Side-chain changes in a minibinder for a rhodanese-like protein

The target is a rhodanese-like domain-containing protein from a Saprospiraceae bacterium.

Target sequence: MDSTCVIPRWQLLKQDLINLDADAFLQAVEQHKNAVLLDVRTKQEFDSGSLPGAKHLNYFSYSFLDELEQLDRSRTYFLFCRTGRRSVRAGILMKNWGFQKLVHLDGGLTALPKSLADL

Starting minibinder sequence: QEEELRRIRELARRRYLRRYRHWRDRAAELAERASGPEAAYAFLKVLEQIVLDFVEELEEEEEEQ

Backbone model:
């Protein structure tokens, strides 16, 4: 019997994260002074512009897990990438590794209003 | 030309597999430092995720050729 996957696995994984739309995400980041804002895109993408105050951790980096180990797993992390695929995978990896509070930008930077697209 | 492209793709594949092996080995190392049944379960979940994510990422790259 042929089986067809209609929903990609990363979209199913997304359901295990706290997902916020652009307005709610930006508001939550502003309200959490001890939170860490993580941009998991490539270095070239990050150097072209990111959200203010973002820390860069390239998901495709050889050393990504090494960098995660140095983070305080009890802090709140706000995760984003360009469209959400990388940041969902990063978020689930972090959740399985015992990170306590993870908040994902649904749709990534492409979901931001155009006034912020110049980032 | 054909052989040059084949070489470039093979190098990319080797870099991709090096990242997978490093992540796998790093996850195992971290699990060894966490003792008890919770560490064993967390280790297996992380390893499962690494395998599945890498397979899907490779498939996505092939589709975008």
């Amino acid at each position: 019997m042929d089986s067809t996957c209609v929903i990609p696995r990363w979209q199913l994984l997304k359901q295990d994260l706290i997902n916020l739309d652009a307005d709610a995400f930006l508001q939550a980041v502003e309200q959490h002074k001890n939170a860490v804002l993580l941009d998991v895109r490539t270095k070239q993408e990050f150097d072209s512009g990111s959200l203010p105050g973002a820390k860069h951790l390239n998901y495709f980096s050889y050393s990504f897990l090494d960098e995660l180990e140095q983070l305080d797993r009890s802090r709140t992390y706000f995760l984003f990438c360009r469209t959400g695929r990388r940041s969902v995978r990063a978020g689930i990896l972090m959740k399985n590794w015992g990170f306590q509070k993870l908040v994902h930008l649904d749709g990534g930077l492409t979901a931001l209003p155009k006034s912020l697209a110049d980032l | 030309q054909e052989e040059e492209l084949r070489r470039i793709r093979e190098l990319a594949r080797r870099r991709y597999l090096r990242r997978y092996r490093h992540w796998r080995d790093r996850a195992a190392e971290l699990a060894e430092r966490a003792s008890g049944p919770e560490a064993a379960y967390a280790f297996l979940k992380v390893l499962e995720q690494i395998v599945l994510d890498f397979v899907e990422e490779l498939e996505e790259e092939e589709e975008e050729q």

All structures here are computed, and every effect on binding is a prediction that has not been checked by experiment.

The first mutant carries R33L and is predicted to bind much more loosely than the starting sequence, which serves as the initial working design. R33, in the binder's first helix, forms a salt bridge with target E69. Leucine is shorter and uncharged, so it cannot pair with that carboxylate, and the mutant has no reliably modeled position on the target. The lost charge pairing is a likely cause, and R33 stays.

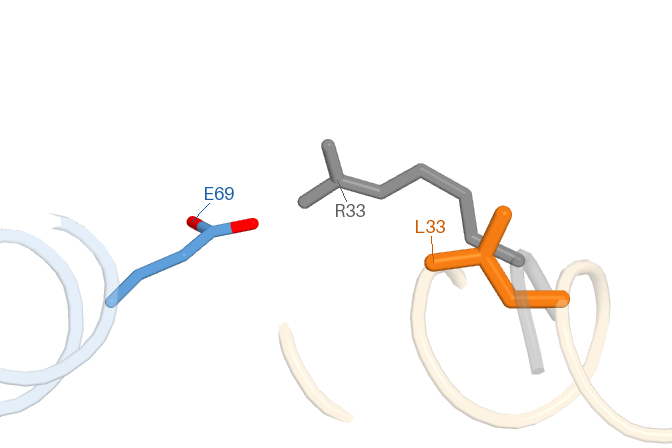
R33L beside target E69, with the old side chain in gray, the new one in orange and the target in blue. The close-ups each come from a single predicted structure, whose polar contacts are dashed; the text counts only contacts that most of the models share.

Relative to the working design, E56K is expected to bind far worse. E56 lies in the binder's second helix, where it rests against target R9 and forms salt bridges with R9 and R89. Lysine brings a positive charge to these positive side chains, which would be expected to turn attraction into repulsion. No dependable complex emerges, and the glutamate is kept.

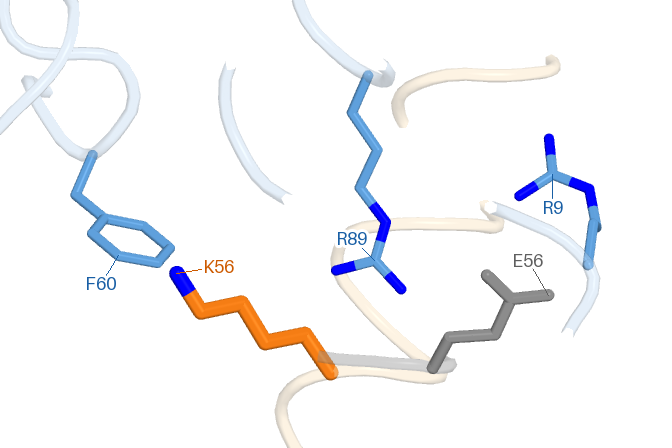
E56K laid onto the working design's pose, with target R9, F60 and R89.

The affinity predicted for K45F trails that of the working design by a wide margin. K45, in the second helix, lies against target N96. A flexible lysine can lay its carbon chain along a polar neighbor while keeping its charged tip in water, whereas phenylalanine is rigid, bulky and nonpolar. The ring may be a poor match for this spot, although the mutant's placement is too uncertain to show why. K45 is retained.

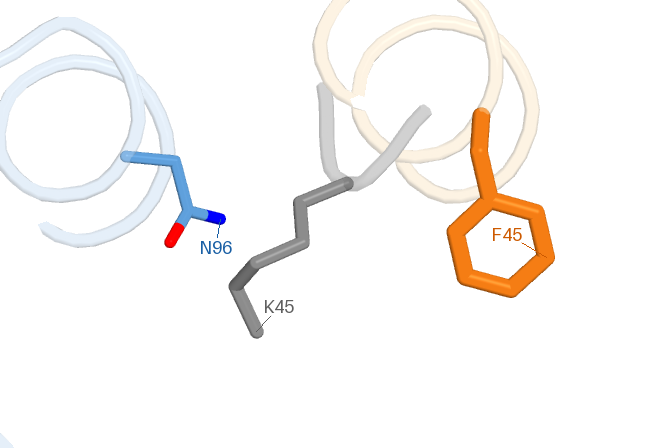
K45F superimposed on the working design's pose near target N96.

R19I is expected to weaken binding greatly. From the first helix, R19 reaches the target's aromatic loop residues F60 and Y62, while the shorter, branched isoleucine only grazes F60 and S61. The second helix changes its contacts too: binder D53 replaces E57 as the hydrogen-bond partner of target Y59, and E57 leaves that ring to lie against F60 and pair with R85. These new contacts apparently do not compensate for arginine's reach along the loop, so the mutation is set aside.

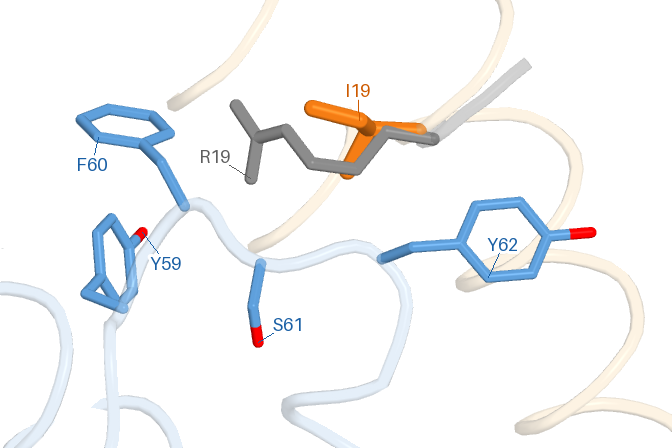
R19I next to target Y59, F60, S61 and Y62.

As a partner for the target, the Q49L mutant is predicted to be far inferior to the working design. Q49, in the second helix, packs against target I92 and L93 and hydrogen-bonds to N96 and to the backbone of R89 and L93. The hydrophobic neighbors might seem to invite leucine, but its side chain cannot form hydrogen bonds, and the mutant finds no convincing fit. This suggests that the site needs a polar group. Leucine is not adopted.

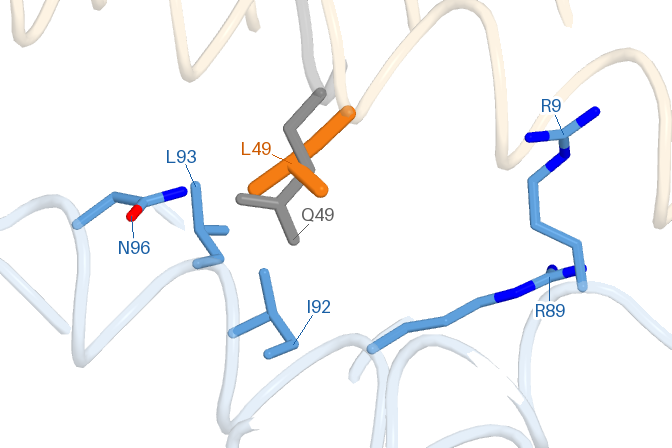
Q49L with target R9, R89, I92, L93 and N96.

The next mutation is E56Q, and the resulting binder is modeled as much looser than the working design. Glutamine keeps nearly the size and shape of glutamate and can still hydrogen-bond, but it cannot form salt bridges with target R9 and R89. Its mode of binding is left unresolved. Together with E56K, this implies that position 56 needs a negative charge, and that merely avoiding a positive one is insufficient. E56 remains.

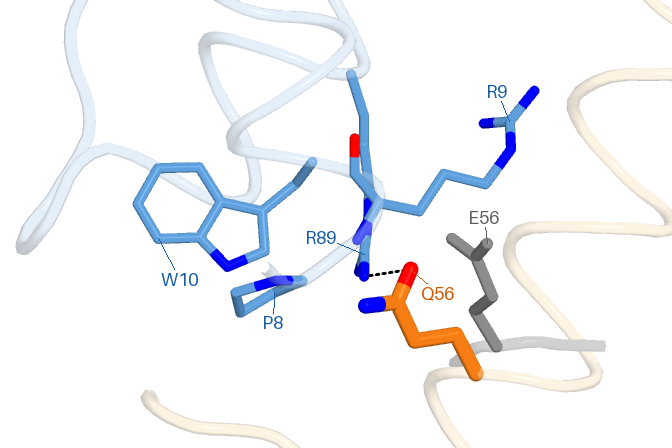
E56Q near target P8, R9, W10 and R89.

Compared with the working design, R26Y is predicted to bind much less well. R26, in the first helix, lies against target D66 and forms salt bridges with D66 and E69. Arginine's broad, positively charged end suits neighboring carboxylates. Tyrosine offers only a neutral hydroxyl on a stiff ring, and the model gives no trustworthy arrangement for the mutant. As with R33L, removing a positive charge from this acidic patch appears costly, and the arginine is kept.

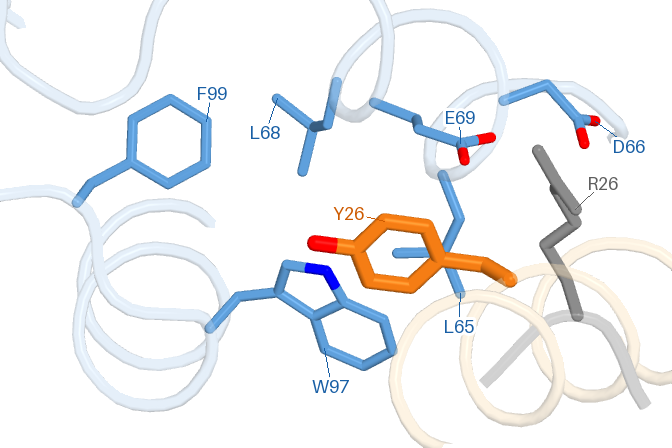
R26Y laid onto the working design's pose, with target residues including D66, E69 and W97.

The computed affinity of A27I roughly equals that of the working design. A27, in the first helix, makes only glancing contact with target L65, and the larger isoleucine packs against it. Elsewhere, binder R19 gains a hydrogen bond to the backbone of target Y59 but loses contact with Y62, and binder K45 comes away from target N96. The gains and losses may cancel. Isoleucine seems tolerated here, but without a clear advantage it is not carried forward.

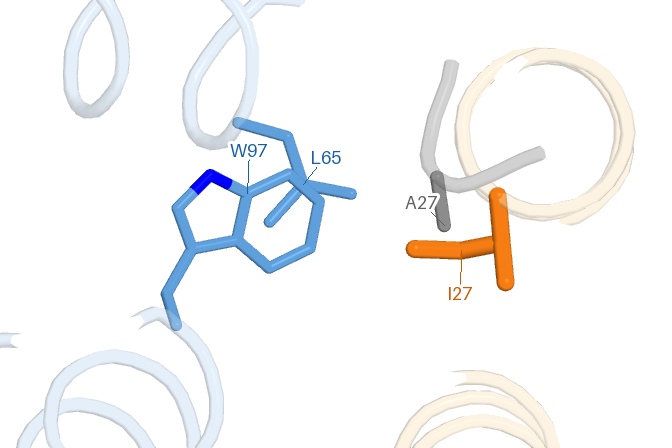
A27I beside target L65 and W97.

Q49N is expected to strengthen binding. Asparagine keeps the amide of glutamine on a side chain one carbon shorter. It gives up the contacts with target I92, L93, N96 and the R89 backbone, and instead hydrogen-bonds to target R9, which binder D53 and E56 also engage. The earlier hydrogen bonds are therefore dispensable in the model. Read alongside Q49L, the result suggests that a polar side chain matters here and that R9 is a particularly useful partner for it. This mutant becomes the working design.

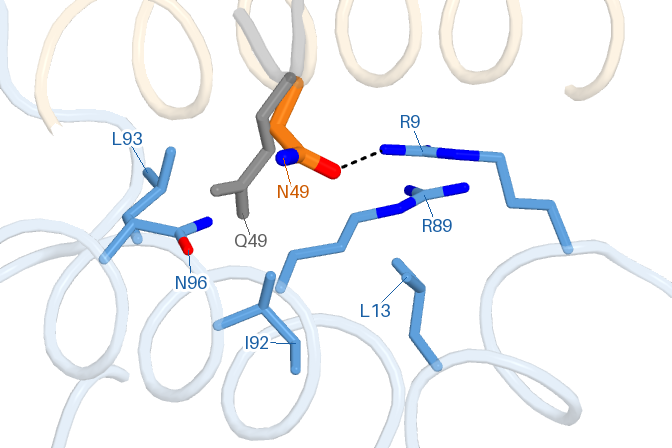
Q49N with target R9, L13, R89, I92, L93 and N96.

For binding the target, L17I is predicted to make the binder inferior to the new working design. Neither leucine nor isoleucine at this first-helix position touches the target consistently, but the adjacent binder residue R18 loses its contact with target Y62. Isoleucine branches close to the backbone and is generally less comfortable in a helix than leucine, so the effect may be indirect. The contacts do not settle the cause. L17 stays.

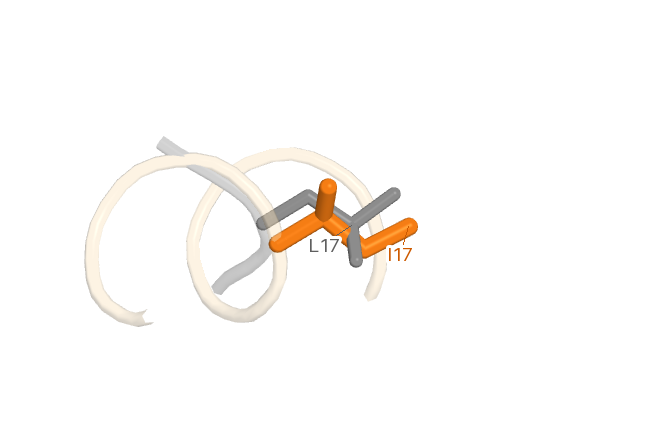
L17I, with no target residue near enough to be drawn.

R19I is evaluated again, now in the presence of N49, and the mutant is predicted to be a far looser binder than the working design. In this background R19 lies along target F60, S61 and Y62 and hydrogen-bonds to the backbone of F60. An isoleucine side chain can neither reach as far nor donate that bond, and this time no reliable placement is found. The agreement between the two backgrounds supports keeping arginine against this loop.

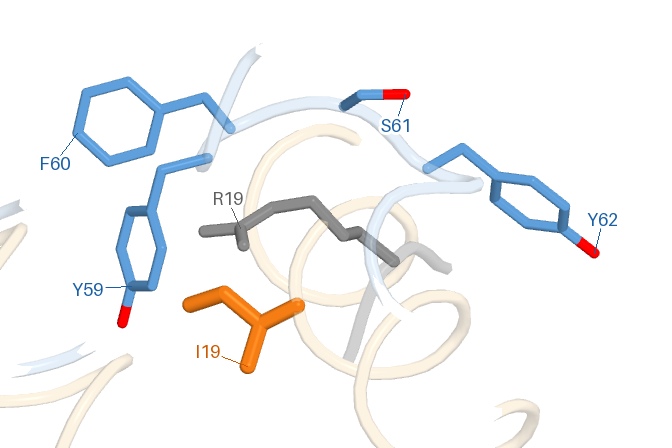
R19I superimposed on the working design's pose, with target Y59, F60, S61 and Y62.

Relative to the working design, E56D is predicted to bind worse. Aspartate preserves the negative charge, and it still rests against target R9 and forms a salt bridge with it. The bridge to target R89 is lost, plausibly because the side chain is shorter. The predicted penalty is milder than those of lysine and glutamine in the earlier background, which suggests that charge is the first requirement and reach the second. Glutamate supplies both and is retained.

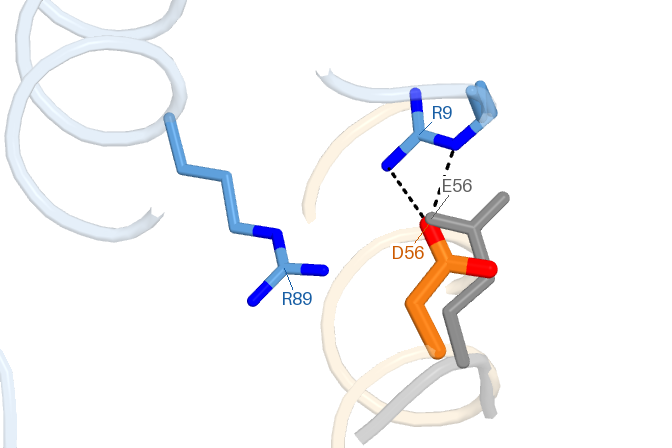
E56D beside target R9 and R89.

The affinity expected from A42K falls below that of the working design. At this second-helix position, alanine and lysine alike only brush target N96, so the added length and charge find no new partner. The neighboring binder residue F43 loses its contact with target W97, while binder V46 gains one with W97 and binder E57 packs against target R89. Losing the contact between the aromatic rings may outweigh those gains, though the explanation is tentative. A42 is kept.

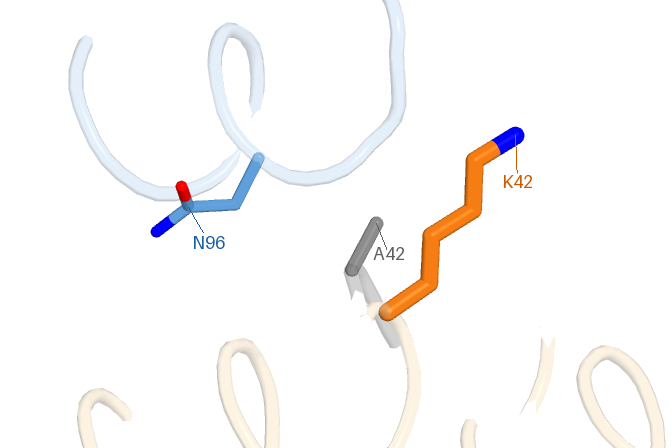
A42K next to target N96.

L52S is predicted to weaken binding severely. L52, in the second helix, packs against target R9. Although arginine ends in a charge, its carbon chain offers a nonpolar surface that leucine can cover. Serine is too small to do the same and is also less favorable in a helix. Either effect could contribute, and the mutant has no well-defined position on the target. The leucine stays.

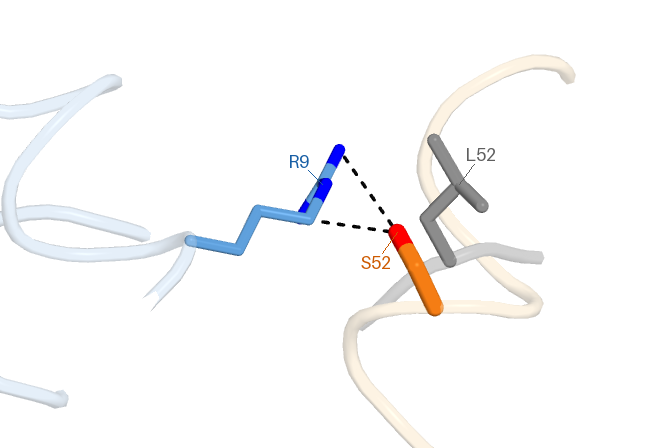
L52S beside target R9.

In terms of predicted binding, Y16E makes the binder superior to the working design. Y16, in the first helix, has no persistent contact with the target, and the glutamate only just reaches target F60. So light a touch does not explain the gain. Glutamate may stabilize the helix, which is rich in arginines around this position, but that is conjecture. The mutation joins Q49N in the working design.

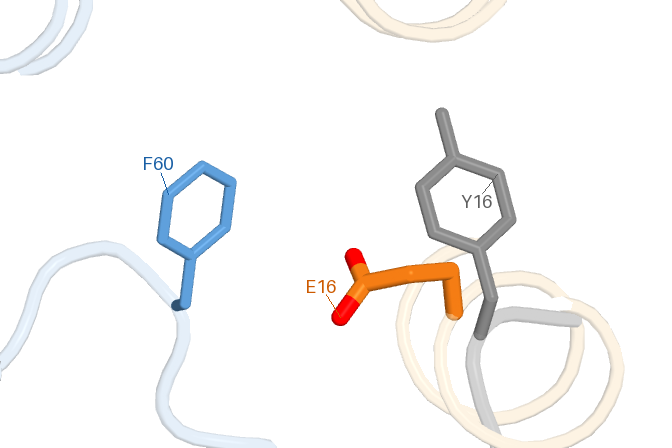
Y16E near target F60.

R26Y is evaluated in the background containing E16 and N49, and the resulting binder is expected to be much looser than the working design. R26 still forms salt bridges with target D66 and E69, which tyrosine cannot reproduce, and once more the mutant cannot be placed with confidence. The changes elsewhere evidently do not relieve the apparent need for a positive charge here. R26 is retained.

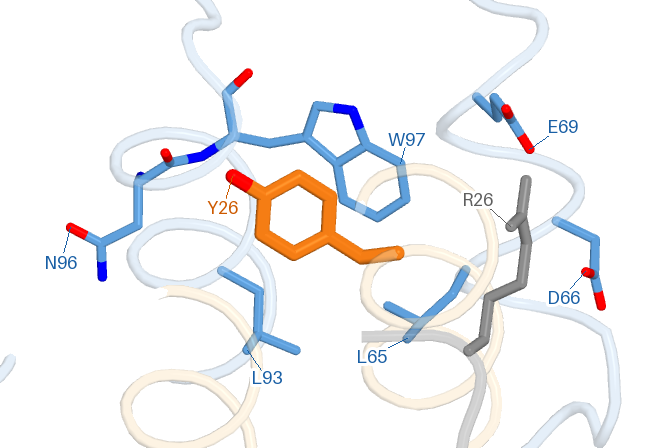
R26Y laid onto the working design's pose, with target residues including L65, D66, E69 and W97.

The best design overall combines Y16E and Q49N. It is predicted to bind far better than the starting design, and its interface is modeled with confidence.

Final minibinder sequence: QEEELRRIRELARRRELRRYRHWRDRAAELAERASGPEAAYAFLKVLENIVLDFVEELEEEEEEQ

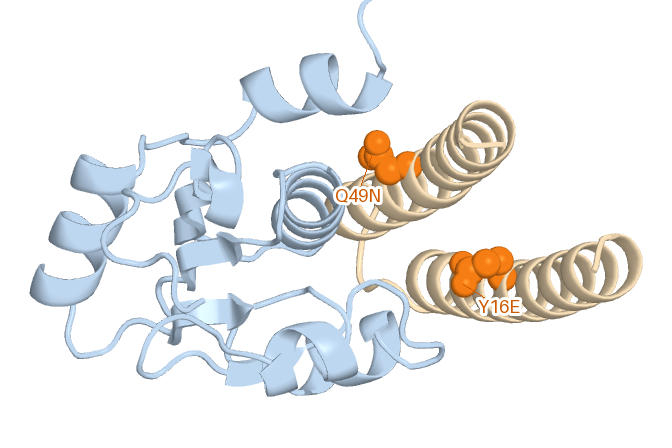
The final complex, with the target in pale blue, the binder in pale orange and the side chains changed from the start as orange spheres.

For this target, the predictions favor a binder that complements two oppositely charged regions. Target R9, R85 and R89 are met by acidic side chains on the second helix: D53, E56, E57, E60 and E64. Of these, only position 56 is varied, and it does best with both the charge and the length of glutamate. Target R9 also favors a short polar amide at binder position 49 and the nonpolar bulk of L52. Target D66 and E69 call for positive charge, supplied by binder R26. Binder R33 also appears important in the starting design, although its salt bridge is not among the final contacts.

Around these charged regions, the predictions favor the long, hydrogen-bonding R19 against the target's F60 loop and the flexible K45 against target N96. Binder W23 packs against target Y59, F64 and L65, H22 hydrogen-bonds to target Y62 and D66, and L30 and F43 lie against target W97, though none of these binder positions is tested by mutation. At the margin, glutamate is preferred to tyrosine at binder position 16, while I17 and K42 are disfavored and I27 brings no clear gain. The changes the models most discourage are neutralizing or reversing a paired charge, shrinking L52 to serine, and replacing a polar contact residue with a hydrophobic one.